The starting design was a three-helix minibinder of 66 residues, and it had no well-defined place on its target, putative internal virion protein A from an unclassified Studiervirinae phage. The target sequence may represent only one domain of that protein.

Target: MVKREFSIVPASIEHLREILTHLSEEDVAECTLSLGEDFRERVIEFHPQIQNMTALVSKSGITFAIGSVQPQNVVWMLTSKYVRNLSKEERRDVFKLMQGHLKSQLAIHGQLYNHVHENTVSHIKFLEAMGAEFGEKDEQGWIPFVLR

Starting design: MTEKEKVRELFKRQNERVKKTFREHPDDITVLVKVSYSAQKQNIKLYLLAEKVGFTDEEILELMNE

All structures here were computed, and the effect of each mutation was inferred from the predicted interface, with nothing measured. Every mutation was made in the binder, and each variant was compared with the baseline, meaning the best design up to that point.

The first variant was I44M, in the binder's second helix. With the starting design unplaced, Ile44 had no dependable contacts. The prediction was that with I44M the binder may well hold the target just as before. Its position remained uncertain, so trading a branched hydrophobic side chain for a flexible one apparently did not supply an anchor.

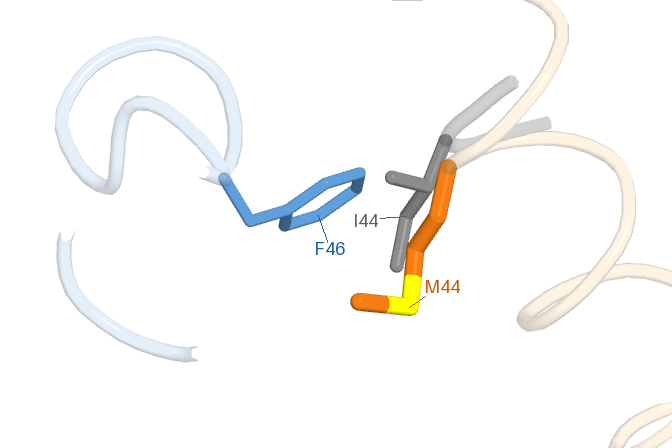
I44M near target Phe46, with the old side chain in gray, the new one in orange and the target's residues in blue. In every panel, a dashed line is a polar contact in that particular model; the text counts only contacts that most of the models share.

S36W replaced a small hydroxyl side chain in the same helix, also without a known partner. Checked in silico, it looked like a downgrade. The binder still had no reliable placement. Tryptophan needs a great deal of room, which this position may have lacked, but no contacts were available to test that idea.

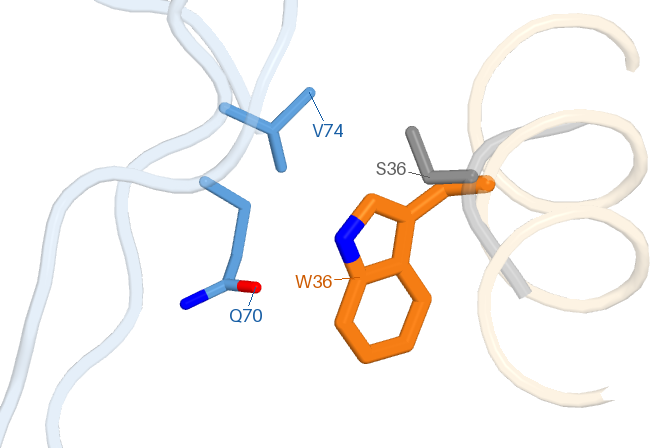
S36W near target Gln70 and Val74, with the old binder laid onto the new pose.

M64Q changed a methionine in the third helix that could not be assigned any contacts. Its predicted effect on binding was neutral. Glutamine offered a polar amide at a similar length, yet the binder stayed unplaced, and the result said little about what the position preferred.

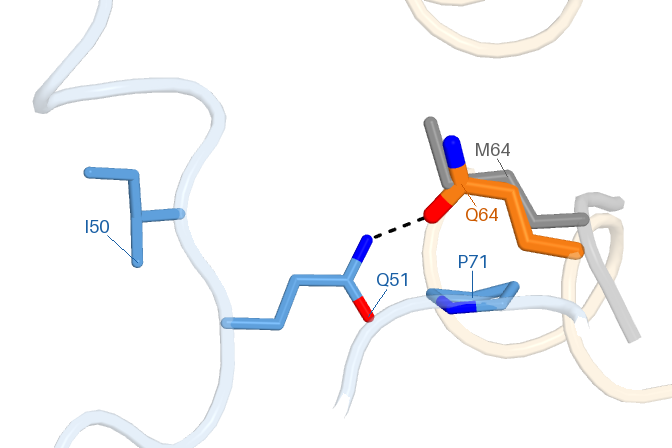
M64Q near target Ile50, Gln51 and Pro71.

I29Y+N43A altered two residues of the second helix, neither with an established partner. After these mutations, the binder was predicted to bind more loosely. No convincing arrangement emerged, and the loss could not be divided between the added aromatic ring and the removed amide.

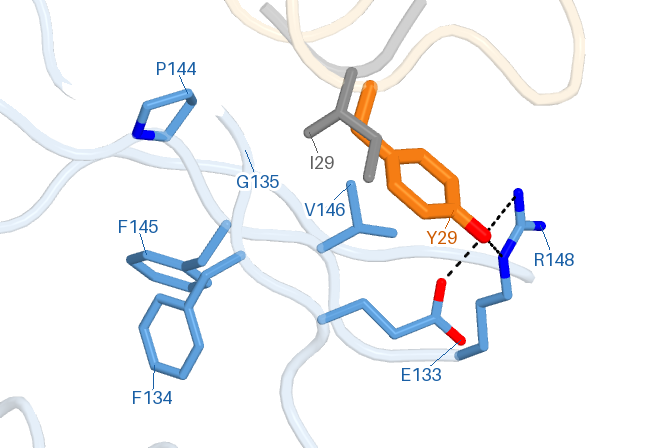
I29Y near target Glu133, Phe134, Gly135, Pro144, Phe145 and Val146.

L32D+N43T also changed the second helix, where Leu32 and Asn43 had no trustworthy contacts. The computed effect was unfavorable, and the binder again failed to settle. Aspartate puts a charge in place of a hydrophobic surface, and both new residues are mediocre helix formers, so either could have contributed.

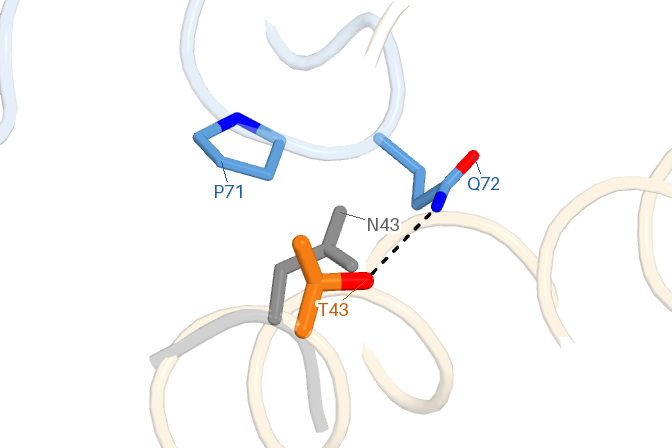
N43T near target Pro71 and Gln72, with the old binder laid onto the new pose.

V33N+N43Y replaced Val33 and Asn43, whose partners were likewise unknown. With this pair, the model suggested, the binder may well bind less avidly. It remained without a definite site. Every variant that replaced Asn43 had fared worse, which hinted that the asparagine was useful, although each had carried another mutation too.

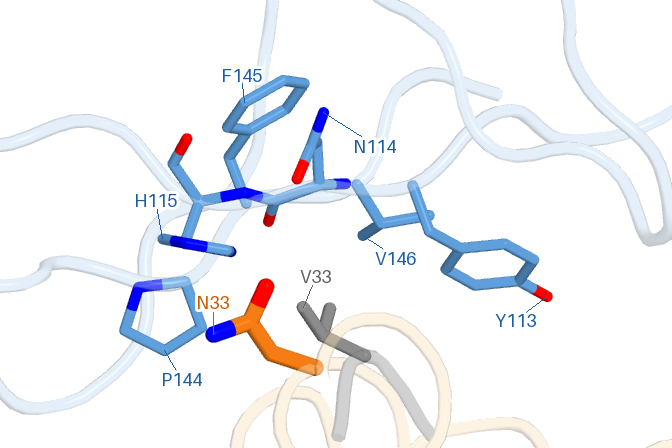
V33N near target Tyr113, Asn114, His115 and Pro144.

Q40F exchanged a polar residue in the middle of the second helix, with no assignable contacts, for an aromatic one. In silico, this looked like an upgrade. The binder now took up a defined position, with Phe40 resting against Gln70 and Val74 on the target's strands. A rigid nonpolar ring can cover a valine and the carbon stem of a glutamine while shedding water cheaply, and this probably provided the missing anchor. Q40F was carried forward as the baseline.

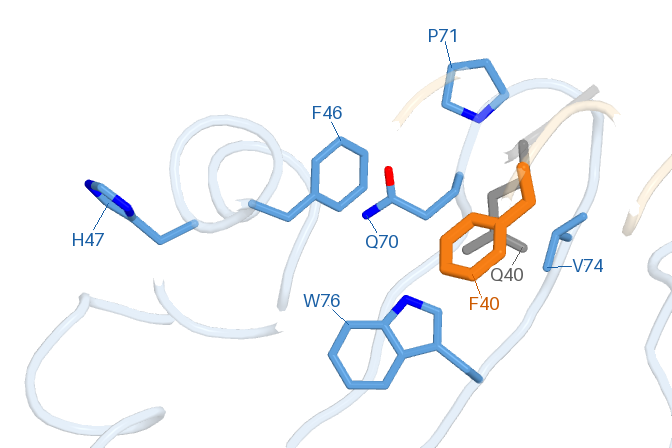
Q40F near target Phe46, Gln70, Val74 and Trp76.

I29W came next. In the new baseline, Ile29 lay against the target's Glu133 and Gly135 in a loop and Pro144, Phe145 and Val146 in a strand. The modelled effect on binding was neutral. Trp29 reached target Phe134 but let go of Pro144. Elsewhere, binder Ser36 and Leu48 gained contacts with target Gln72 and Glu45, while binder Phe22 and Ser36 left target Tyr113 and binder Val33 left target Asn114. The larger ring seemed to redistribute the packing without improving it, and Ile29 stayed.

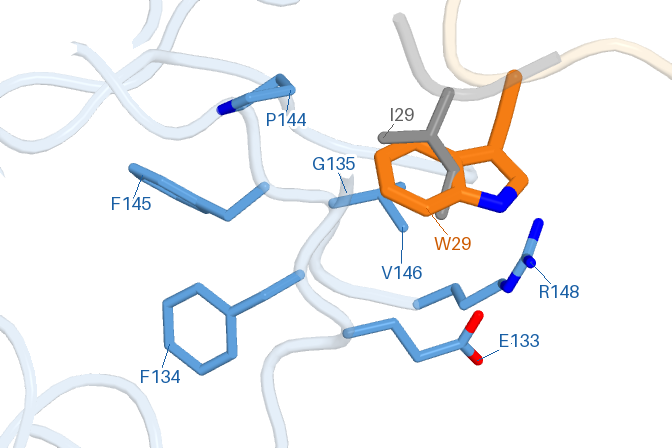
I29W near target Glu133, Phe134, Gly135, Pro144, Phe145 and Val146.

V33F enlarged a residue that touched the target's Tyr113, Asn114 and Pro144. After V33F, the binder was expected to bind tighter. Phe33 kept those partners and extended to target His115, and farther along the helix Tyr47 formed a hydrogen bond to the backbone of target Pro48. The gain may have come from the broader nonpolar contact, from a small shift of the whole helix, or from both. The baseline now carried V33F+Q40F.

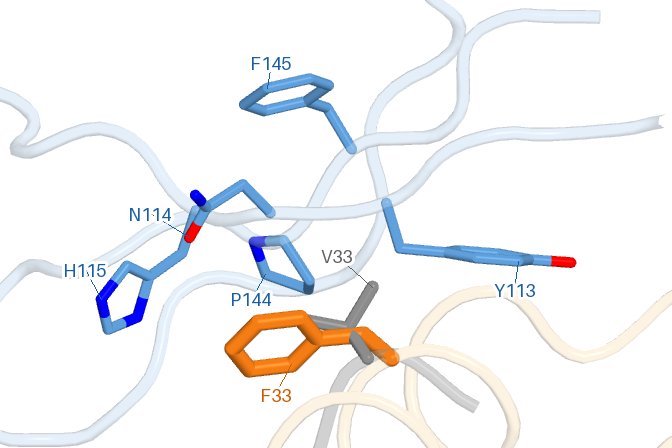
V33F near target Tyr113, Asn114, His115 and Pro144.

I29V+S36N shortened Ile29, which sat on target Glu133, Pro144, Phe145 and Val146, and lengthened Ser36, which hydrogen-bonded to the backbone of target Gln72 and touched Tyr113. The predicted effect was strongly unfavorable. The binder lost its defined position altogether. Valine could have thinned the hydrophobic packing, and asparagine could have disturbed a close polar fit, but this variant could not separate the two.

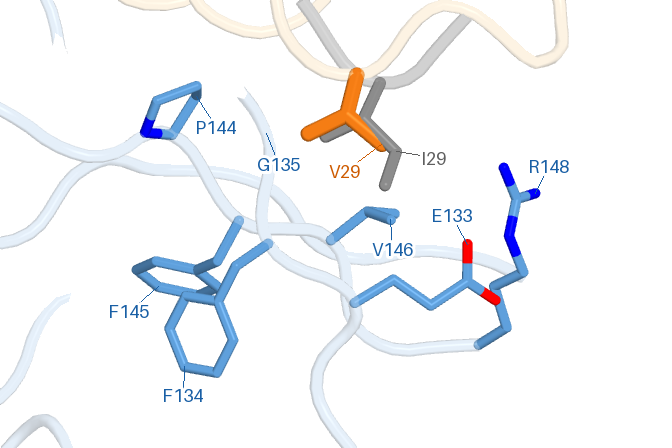
I29V near target Glu133, Gly135, Pro144, Phe145 and Val146.

L61Y+N65T changed the third helix, where Leu61 touched target Gln51 and Asn65 only grazed target Pro71. With both mutations, the binder may well bind just as before, according to the model. Tyr61 kept Gln51 and reached Pro71, Thr65 sat more fully against that proline, and binder Phe40 picked up target Phe46. The added contacts brought no evident benefit, perhaps because those of the third helix lay at the rim of the interface. Neither mutation was kept.

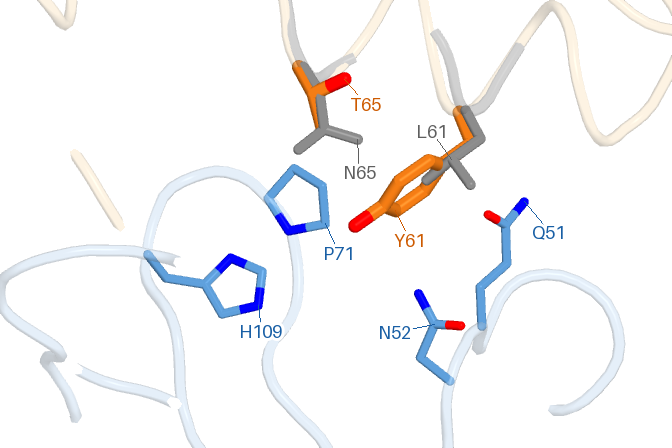
L61Y+N65T near target Gln51, Asn52 and Pro71.

F33A+S36N removed the ring that covered target Tyr113, Asn114, His115 and Pro144, and replaced the serine bonded to the backbone of target Gln72. Checked by computation, it looked like a severe downgrade. Once more the binder could not be placed with any certainty. Both collapses had S36N in common, which made it a suspect, though the loss of the ring could not be excluded here.

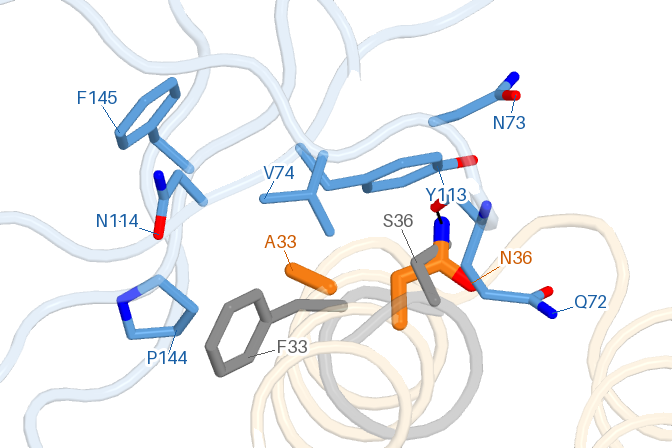
F33A+S36N near target Gln72, Asn73, Tyr113, Asn114 and Pro144.

F33A+I44M removed the same ring, with the same partners, and changed Ile44, which rested on Phe46 in a target helix. The predicted effect on binding was favorable. Ala33 retained only Tyr113 and Pro144, and Met44 stayed on Phe46. Binder Phe40 gained target Phe46 and Trp76, while binder Tyr47 lost its hydrogen bond to target Pro48 and its contact with Gln49.

A small residue at position 33 and a flexible one at 44 may together have let Phe40 settle further into its aromatic surroundings. Neither could be credited alone, since I44M had been tested singly only on the unplaced starting design. Position 33 evidently did not require a ring, even though phenylalanine had outdone valine. The baseline became V33A+Q40F+I44M, relative to the start.

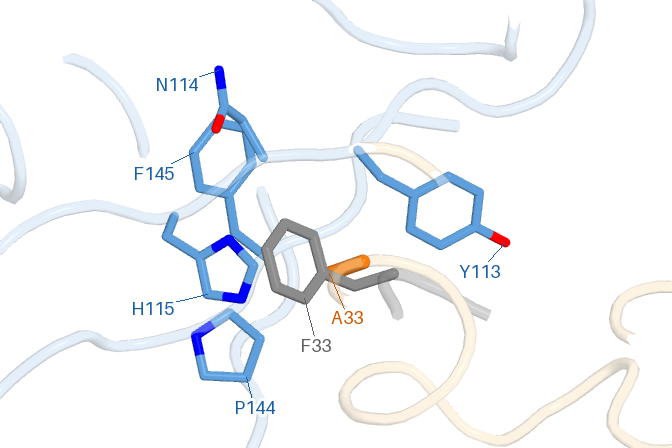
F33A near target Tyr113, Asn114, His115 and Pro144.

N15Q+M44D lengthened Asn15, a first-helix residue that hydrogen-bonded to target Gln72, and replaced the methionine lying on target Phe46. After this pair, the binder was predicted to bind more loosely. Gln15 barely reached Gln72, and Asp44 only brushed Phe46 and Gln49. Binder Phe40 also lost Phe46, and Ala33 lost Tyr113, despite some new contacts from binder Ile29 and Ser36. A short, charged carboxylate is a poor cover for a phenyl ring, but the lost hydrogen bond was an equally plausible cause. The baseline stood.

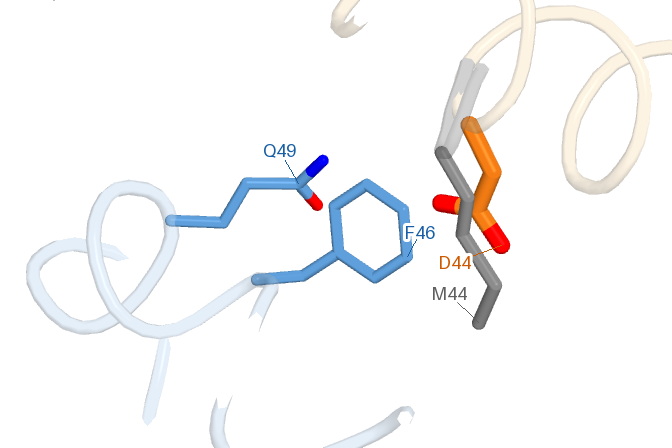
M44D near target Phe46 and Gln49.

S36N alone replaced the serine that hydrogen-bonded to the backbone of target Gln72. Its computed effect was strongly unfavorable. Asn36 kept that bond and even added packing against Gln72 and Tyr113, while binder Thr30 bonded to the backbone of target Glu136 and binder Tyr37 met target Asn114 and His115. However, Ile29 lost target Gly135 and Pro144, and Phe40 lost target Phe46. The longer side chain probably wedged the helix away from its hydrophobic anchors. That reading also fitted the poor result with tryptophan and both earlier collapses. Ser36 was retained.

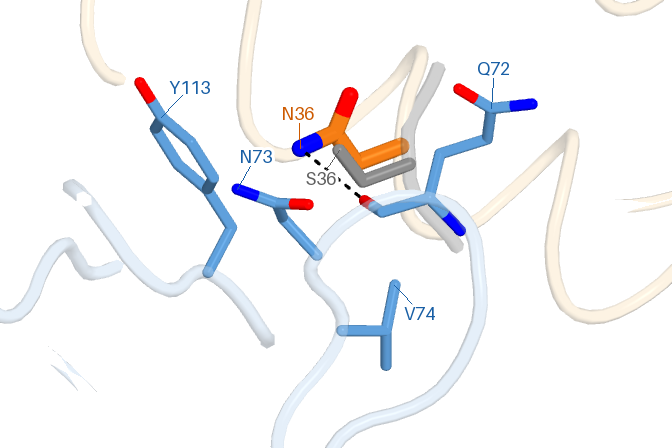
S36N near target Gln72, Asn73, Val74 and Tyr113.

I29V+M64Q trimmed Ile29, which covered target Glu133, Gly135, Pro144, Phe145 and Val146, and replaced Met64, which lay against target Phe46, Gln49 and Pro71. With these mutations, the prediction ran, the binder may well bind less avidly. Val29 lost Glu133 and Pro144. Gln64 kept Pro71 and the main-chain hydrogen bond to Gln72, but gave up Phe46 and Gln49 while bonding to Gln51. Binder Phe40 lost target Trp76, and binder Thr30 and Tyr47 gained bonds to the target's backbone. The new hydrogen bonds apparently did not repay the lost packing, though neither mutation could be singled out. Both were dropped.

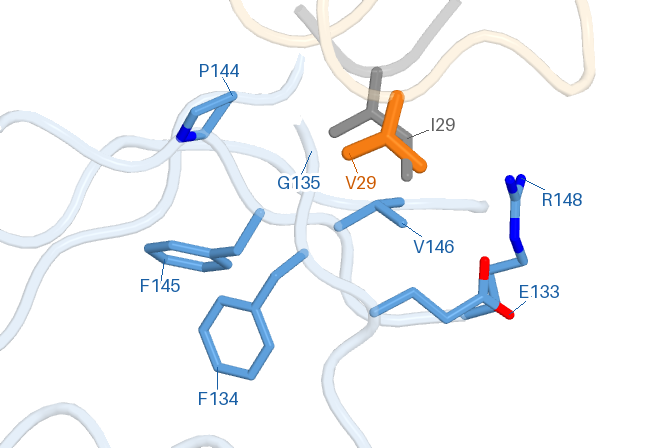
I29V near target Glu133, Gly135, Pro144, Phe145 and Val146.

The best design overall was therefore V33A+Q40F+I44M. It was predicted to bind far better than the starting design, and its modelled interface was well defined.

Final design: MTEKEKVRELFKRQNERVKKTFREHPDDITVLAKVSYSAFKQNMKLYLLAEKVGFTDEEILELMNE

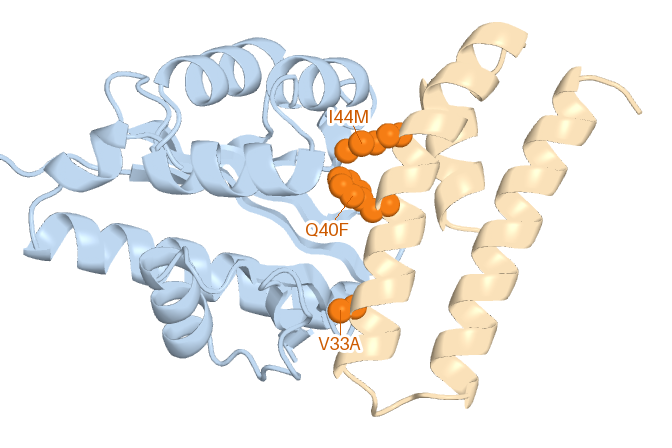
The whole final complex, with the target in pale blue, the binder in pale orange and the side chains that differ from the start as orange spheres.

The predictions favored a binder whose second helix carried most of the interface. The clearest gain came from phenylalanine at position 40, which ended up among the target's Phe46, Gln70, Val74 and Trp76. Methionines at 44 and 64, together with Tyr47, completed the cover over target Phe46. At the other end of the helix, position 29 suited a sizeable hydrophobic residue against target Pro144, Phe145 and Val146, with tryptophan doing no better than isoleucine. Position 33, over target Tyr113 and Pro144, accepted nonpolar side chains of very different sizes, with alanine doing best in the company of Met44.

Between these patches, the target's Pro71 and Gln72 loop was met by short polar side chains. Binder Ser36 bonded to the backbone of Gln72, Asn15 to the same residue, and Asn43 to the backbone of Pro71. The predictions argued most firmly against enlarging Ser36. On the weaker evidence of paired mutations, they also disfavored replacing either asparagine, shortening Ile29, or putting polar or charged groups at positions 32, 33, 44 and 64. Extra contacts were generally no help when the hydrophobic anchors lost packing in exchange.